The starting design was a 67-residue minibinder that laid its three-stranded sheet against a lysozyme from Sphingomonadaceae, with its two helices touching alongside.

Target: MAASKKTLAGVLGSAALAALTMAGLTSWEGKRNVAYRDIVGIVTACRGTTKGVEMGRVYTDAQCDAMDSASAIEHAEGVRRCTPALTGNQLVAAVLLTYNIGVGRVGGGGYCGSTAARRFNAGDLRGGCEAFRLWNRAGGRVVQGLVNRREYERRLCLTGL

Starting design: MKAKLLWLEEYTFGFEDWLFFRVEYTDPNGKKRRDFFNIPEDYLEEYKDSDDTLEEIIIKFVKKVLQ

This is the structural model for those sequences.
Amino acid sequence: MAASKKTLAGVLGSAALAALTMAGLTSWEGKRNVAYRDIVGIVTACRGTTKGVEMGRVYTDAQCDAMDSASAIEHAEGVRRCTPALTGNQLVAAVLLTYNIGVGRVGGGGYCGSTAARRFNAGDLRGGCEAFRLWNRAGGRVVQGLVNRREYERRLCLTGL
Amino acid sequence: MKAKLLWLEEYTFGFEDWLFFRVEYTDPNGKKRRDFFNIPEDYLEEYKDSDDTLEEIIIKFVKKVLQ
């Protein structure tokens, strides 16, 4: 008997939400089949997977697809841990944001420590979505690419509100 | 640490300019390593001094990250 396996659709609540998440990741997360170090030196491959990634390895497209799915599930679970009532487009948008800023923890950095997460937990969905705009800097400077990505994520977040 | 830029690709993705490059360096155990890096170009601005070449900036960044 095969062990039960989490799927992104199961974690997000529908296949449509899973497809929307993967479309967003394809738009904003580049893909590299070779292992590389990111801005802080973390060994990374595919669309941002770090767990189990070995420097010097090259991953096939099929390996990346599996790793990307597992990574998306992990990010979605992280978002749900600190904003447990978040669903629908708001959940998808938060997952996309979290790929860029990290899951973090309540009281710390990353999504779970963000103004957006706090507002979502207070029931302020629109205010949570608007707070995505705060994450537009790298190296102490506003970066236009981050402004553009945040606008995509914010508009997605606001959809249906 | 001794580090040398082996290869560099500049590309654009997600409305940002990126650097994908490989550096050879000697780790603390004396073993040579060749690692890839994938970095938004704007992150290197804080490492730039007035007369630095792009290679020099990259090496400063790599030394900071790998120390």

All structures and binding outcomes here came from computational prediction, not measurement.

The binder's third strand paired with the target, Phe36 and Asn38 forming backbone hydrogen bonds to the target's Arg37, whose side chain made a salt bridge with binder Asp35. To one side, binder Phe13 and Phe15 lay against the target's Trp28 region; to the other, binder Ile39, Tyr43 and Phe61 gathered around the target's Ile39. Each trial mutated the running best, initially this design.

## Trial 1: N38W and Y43L

Binder Asn38 rested against the target's Tyr36, and binder Tyr43 against its Ile39 and Ala138. The predicted effect was strongly negative. The tryptophan kept the strand pairing and reached target Gly30, Lys31 and Arg32, while the leucine added target Val143. These extra contacts did not explain the loss.

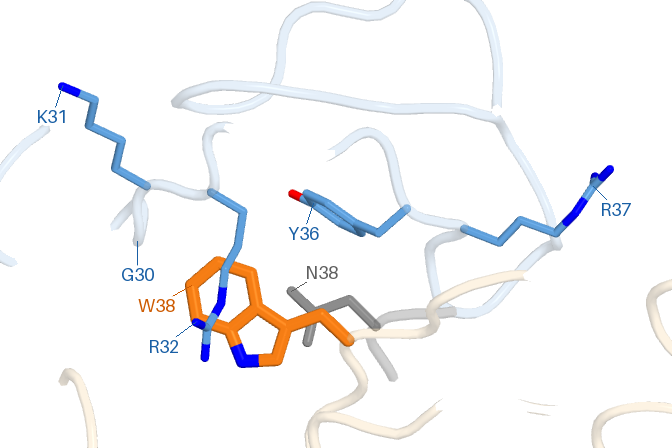
N38W near target Gly30, Lys31, Arg32, Tyr36 and Arg37, with the old side chain gray, the new one orange and the target's residues blue. Here and below, any dashes link polar atoms that lie close in one sampled model; the discussion ignores those that don't recur across predictions.

## Trial 2: F13E and N29K

Binder Phe13 covered the target from Ser27 to Gly30; binder Asn29 had no lasting contact. Together the mutations had a negative predicted effect. Lys29 stayed clear of the target, while Glu13 left that patch for a salt bridge with target Arg47, and nearby contacts shifted. The charge pair probably did not repay the lost coverage.

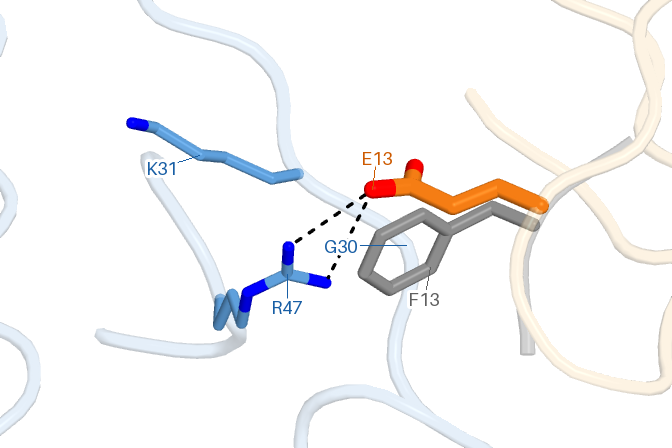
F13E with target Gly30, Lys31 and Arg47, the old binder superposed on the new pose.

## Trial 3: D35E and L66E

Binder Asp35 and Leu66 both touched the target's Arg37, and Asp35 also met its Met55. The predicted effect was negative and large, with no reliable placement of the binder. Glutamate keeps aspartate's charge, so perhaps its extra length, or a charge replacing leucine, upset the fit around the arginine.

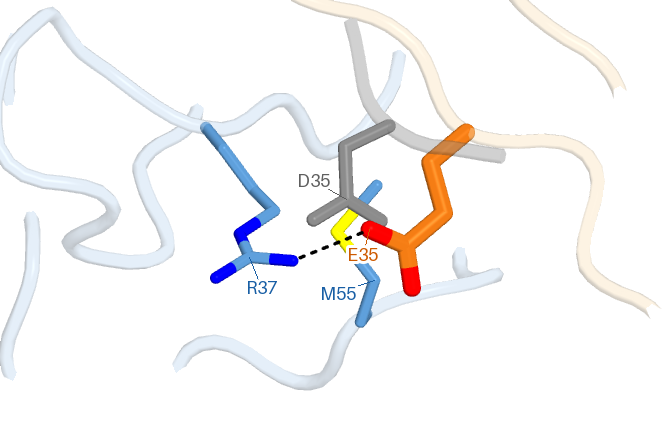
D35E beside target Arg37 and Met55.

## Trial 4: E9L and L66V

Binder Glu9 formed a salt bridge with target Arg32, and binder Leu66 leaned on target Arg37. This pair was negative in its predicted effect. Each new side chain only grazed its arginine, plausibly because leucine cannot pair with a charge and valine has less reach.

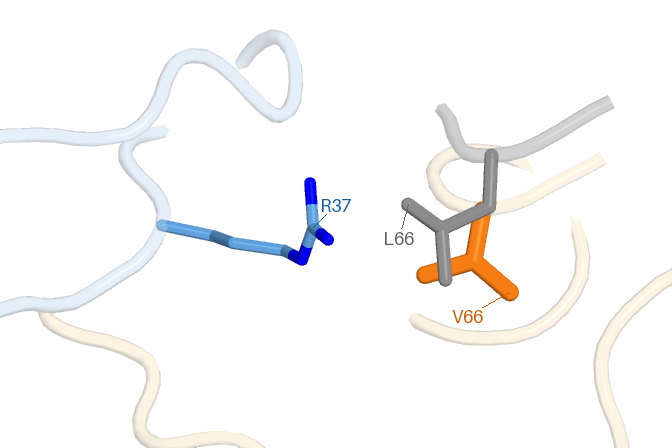
L66V beside target Arg37.

## Trial 5: F13S and F15S

Binder Phe13 spanned target Ser27 to Gly30, and binder Phe15 touched target Trp28 and Asn148. The predicted effect was negative. Ser15 kept touching Trp28 and made a backbone hydrogen bond with target Ser27, but Ser13 merely brushed the surface. Despite new contacts elsewhere, the small serines probably left too much uncovered.

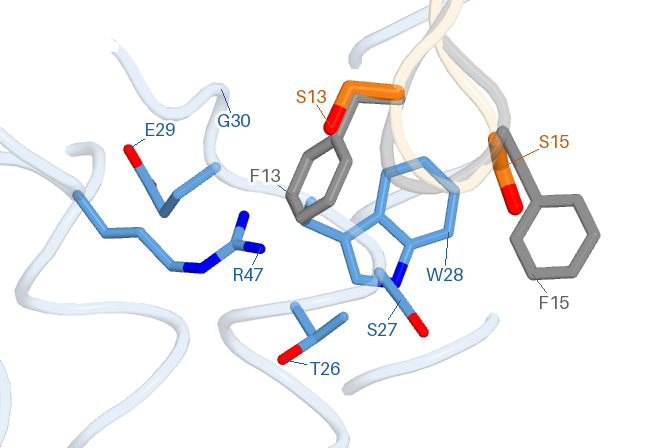
F13S and F15S along target Thr26 to Gly30 and Arg47, the old binder superposed on the new pose.

## Trial 6: F15M and Y43F

Binder Phe15 lay against target Trp28 and Asn148, and binder Tyr43 against target Ile39 and Ala138. The predicted effect was about neutral, and the running best stood. Phe43 kept both contacts, while Met15 only skimmed Asn148. Unless the mutations offset each other, neither the hydroxyl at 43 nor the ring at 15 mattered much.

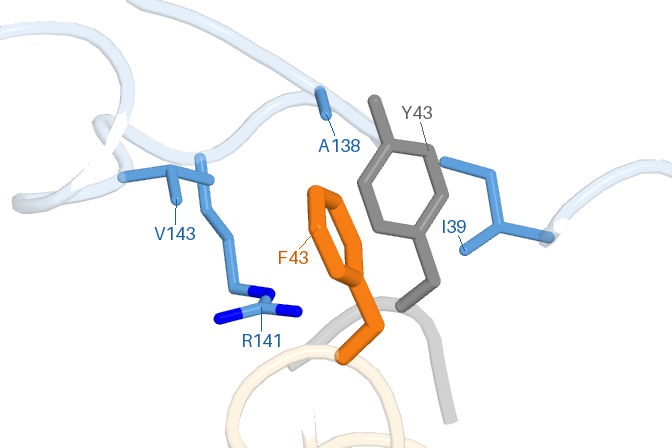
Y43F among target Ile39, Ala138, Arg141 and Val143.

## Trial 7: D35V and L66D

These mutations replaced binder Asp35, the salt-bridge partner of target Arg37, and binder Leu66, its nonpolar neighbour. A strongly negative effect was predicted, and the binder found no dependable position. Valine cannot form that bridge, and an acid at 66 apparently could not stand in.

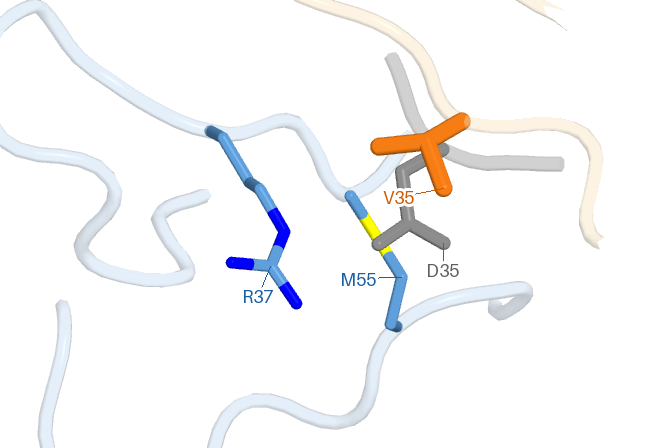
D35V beside target Arg37 and Met55.

## Trial 8: F20G and I39K

Binder Phe20 touched target Arg32 and Val34, and binder Ile39 sat against target Asp38 and Ile39. The predicted effect was heavily negative, leaving the binding arrangement uncertain. Glycine removes a ring and can destabilize a strand, while lysine brings charge to a largely nonpolar contact; either could have been responsible.

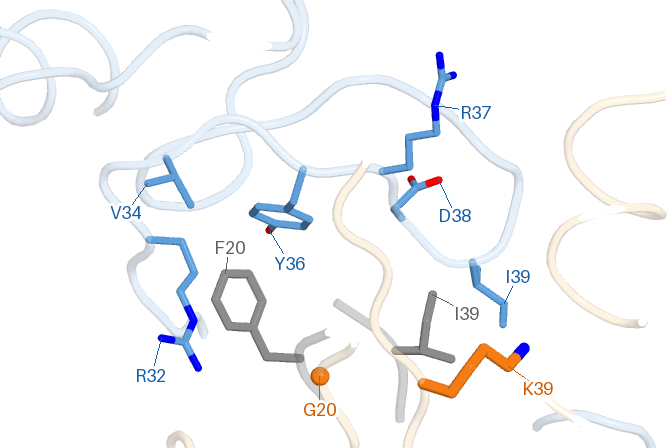
I39K and F20G near target Arg32, Val34 and Tyr36 to Ile39, the variant superposed on the earlier pose.

## Trial 9: F15P and E16Q

Binder Phe15 touched target Trp28 and Asn148 from a loop, and binder Glu16 touched target Gly145. The predicted effect was strongly positive, making this the running best. Pro15 settled against target Ser27 and Trp28, and Gln16 lay against Trp28 and hydrogen-bonded to its backbone. Binder Trp18 gained target Glu29 and Gly30 as Phe13 shifted toward target Thr26. Proline may have stiffened the loop, and glutamine can donate a hydrogen bond where glutamate cannot, but their contributions were not separated.

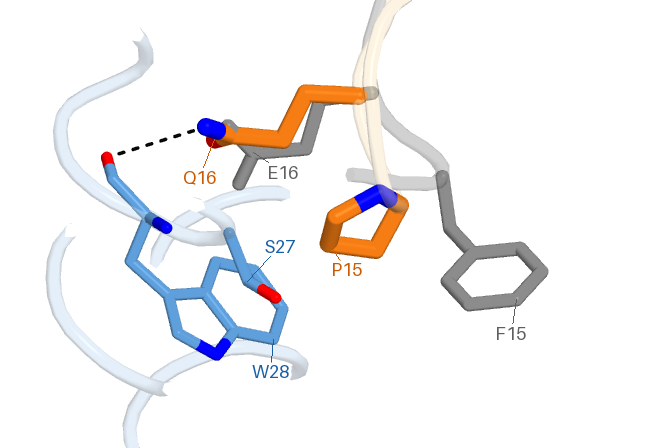
F15P and E16Q beside target Ser27 and Trp28, the old binder superposed on the new pose.

## Trial 10: E46A and K48R

Binder Glu46 touched target Ala138 and Gly139, while binder Lys48 hardly reached target Arg141. With a positive predicted effect, both mutations were carried forward. Ala46 and Arg48 each hydrogen-bonded to Arg141 through their backbones, and binder Asp49 gained a salt bridge to it. This suggested that the segment as a whole had seated better.

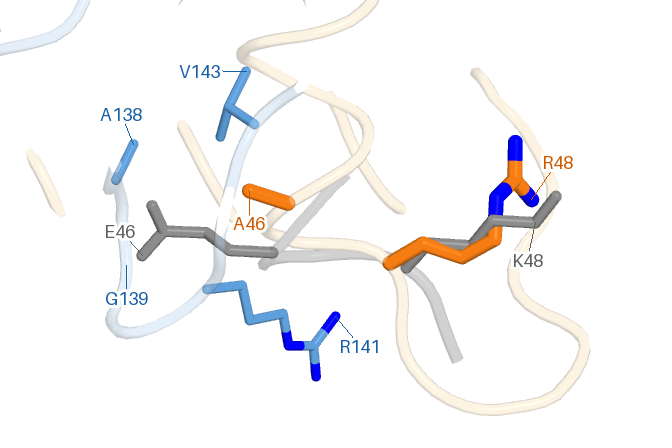
E46A and K48R near target Ala138, Gly139, Arg141 and Val143.

## Trial 11: W18Y and F37M

Binder Trp18 covered target Trp28 to Gly30, and binder Phe37 lay against target Arg37. The predicted effect proved sharply negative. Met37 still touched the arginine, but Tyr18 made only glancing contacts, and the binder lost contacts with target Asp38 and Gly41. The smaller ring at 18 and the missing ring at 37 may both have cost surface.

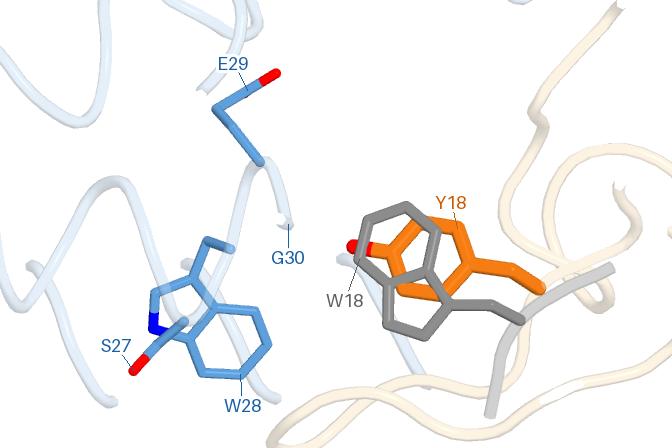
W18Y along target Ser27 to Gly30.

## Trial 12: I39K and D49M

Binder Ile39 met target Asp38 and Ile39, and binder Asp49 paired with target Arg141. The predicted effect was again large and negative, without a trustworthy placement. Both variants carrying Lys39 had now behaved this way, casting suspicion on charge there, although methionine also removed a salt-bridge partner.

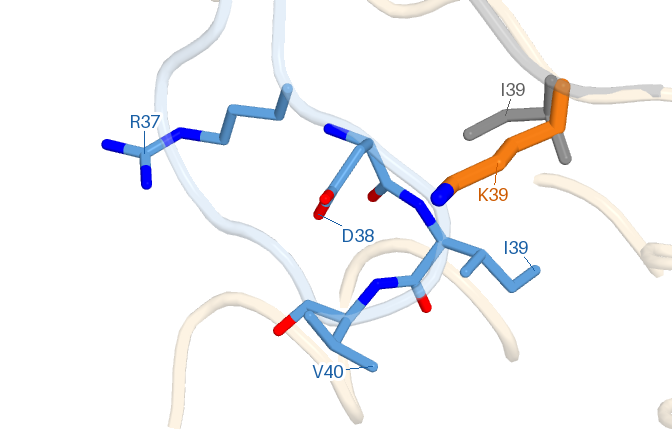
I39K near target Arg37 to Val40, the variant superposed on the earlier pose.

## Trial 13: F13Q and F61R

Binder Phe13 now touched target Thr26, Gly30 and Lys31, and binder Phe61 touched target Ile39. The predicted effect was positive, and this became the running best. Gln13 kept Gly30 and hydrogen-bonded to the target's Lys31 backbone; Arg61 both touched Ile39 and bonded to its backbone. Binder Tyr47 replaced Tyr43 against that isoleucine. Long hydrogen-bond donors seemed able to cover surface while reaching exposed backbone, a combination that glutamate and serine at 13 had not offered.

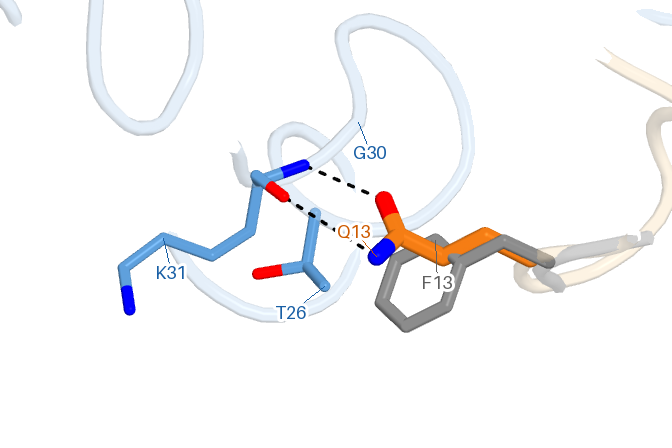
F13Q near target Thr26, Gly30 and Lys31.

## Trial 14: F36D and R48W

Binder Phe36 touched target Val34, Tyr36 and Met55, and binder Arg48 bonded through its backbone to target Arg141. The predicted effect came out negative. The backbone hydrogen bonds survived at both positions, but Asp36 lost the nonpolar contacts, making a charge on this hydrophobic patch the likelier cause.

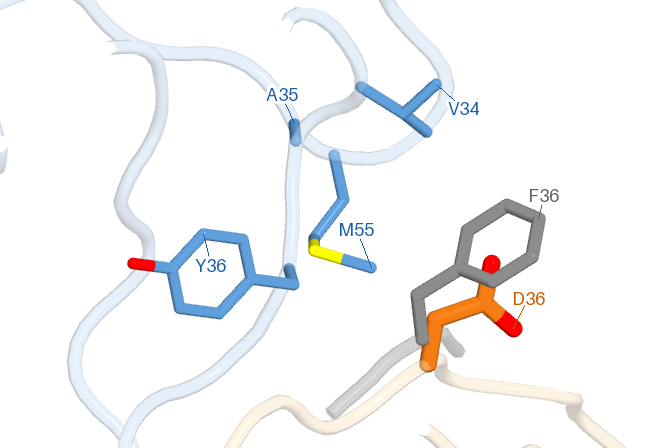
F36D near target Val34, Ala35, Tyr36 and Met55.

## Trial 15: P15I and D35W

Binder Pro15 rested against target Ser27 and Trp28, and binder Asp35 held the salt bridge to target Arg37. Here the predicted effect was strongly negative. Ile15 kept only Trp28, which binder Trp18 no longer touched. Trp35 met target Arg37 and Met55 but could not pair with the charge. Both sites probably suffered.

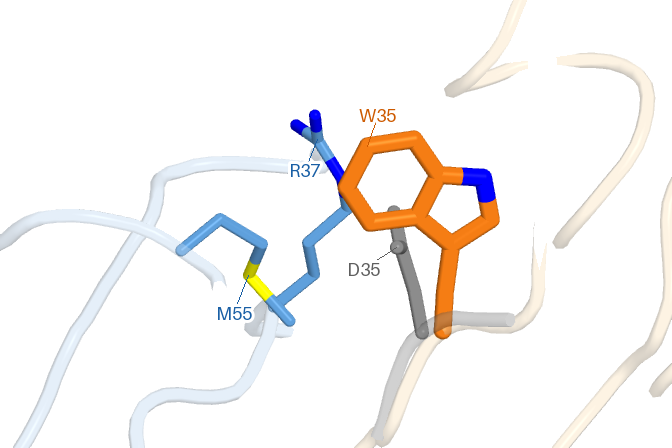
D35W beside target Arg37 and Met55.

## Trial 16: D35N and R61P

Binder Asp35 paired with target Arg37, and binder Arg61 bonded to the target's Ile39 backbone. The pair had a large negative predicted effect. Asn35 offered only a neutral hydrogen bond, Pro61 scarcely reached Ile39, and binder Leu66 lost Arg37. Proline may have distorted the second helix, so the lost charge could not be blamed alone.

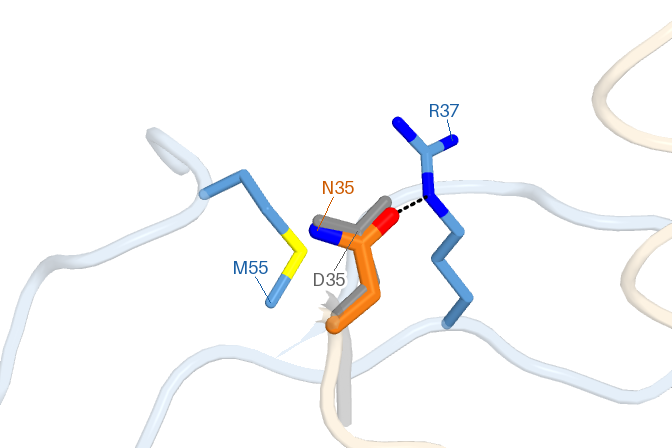
D35N beside target Arg37 and Met55.

## Trial 17: F36P and F37W

Binder Phe36 touched target Val34, Tyr36 and Met55, and binder Phe37 touched target Arg37. The predicted effect was essentially nil, so neither mutation was kept. Pro36 lost Val34 but retained the other contacts and the strand pairing. Trp37 extended to target Asp38 and Gly41, while binder Arg61 and Val65 lost contacts nearby. Gains and losses may have cancelled.

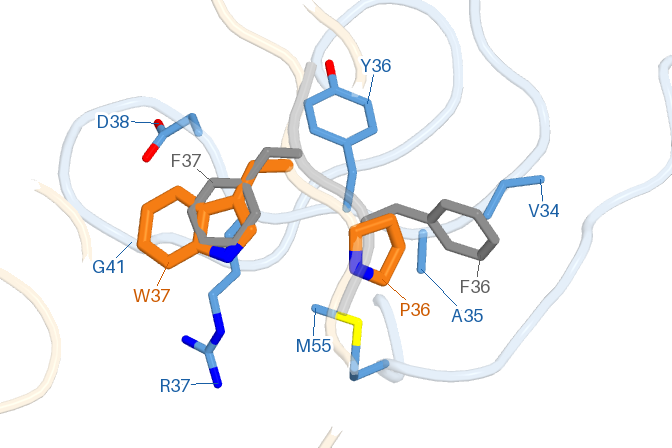
F36P and F37W near target Val34 to Asp38, Gly41 and Met55.

## What the predictions favored

The overall best came from trial 13 and carried F13Q, F15P, E16Q, E46A, K48R and F61R. It had a confidently modelled interface and was predicted to bind far better than the start.

Final design: MKAKLLWLEEYTQGPQDWLFFRVEYTDPNGKKRRDFFNIPEDYLEAYRDSDDTLEEIIIKRVKKVLQ

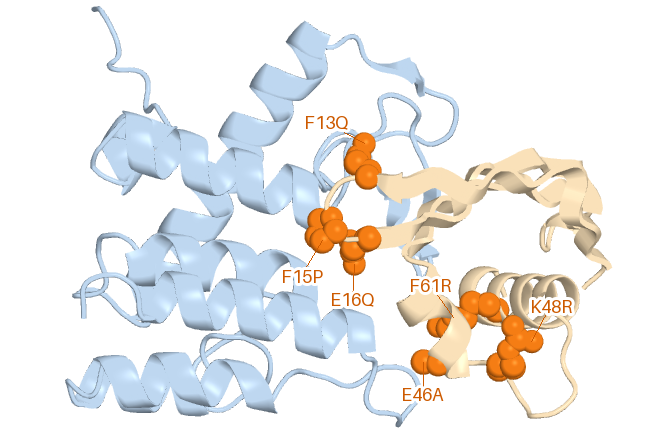
The final complex, with the target pale blue, the binder pale orange and side chains differing from the start as orange spheres.

Because mutations came in pairs, preferences at single positions remained inferences. At the centre, the predictions favored strand pairing from binder positions 36 and 38 to the target's Arg37, surrounded by aspartate at 35, an aromatic ring at 37 and leucine at 66. Every variant replacing Asp35 fared far worse. Nonpolar side chains suited binder positions 36 and 39, facing the target's Tyr36 and Ile39 respectively.

Along target Ser27 to Lys31, the predictions favored proline at binder position 15, tryptophan at 18, and glutamines at 13 and 16 donating hydrogen bonds to the target's backbone. On the other flank, they favored Arg61 reaching the target's Ile39 backbone, an aromatic ring at 43, and Ala46 with Arg48 presenting their backbones to target Arg141.

The changes to avoid, by these predictions, were charges at binder positions 36, 39 and 66, proline within the second helix, and smaller side chains at 18, 20 and 66. Added bulk, as with tryptophan at 35 or 38, brought no predicted gain in the pairs tried.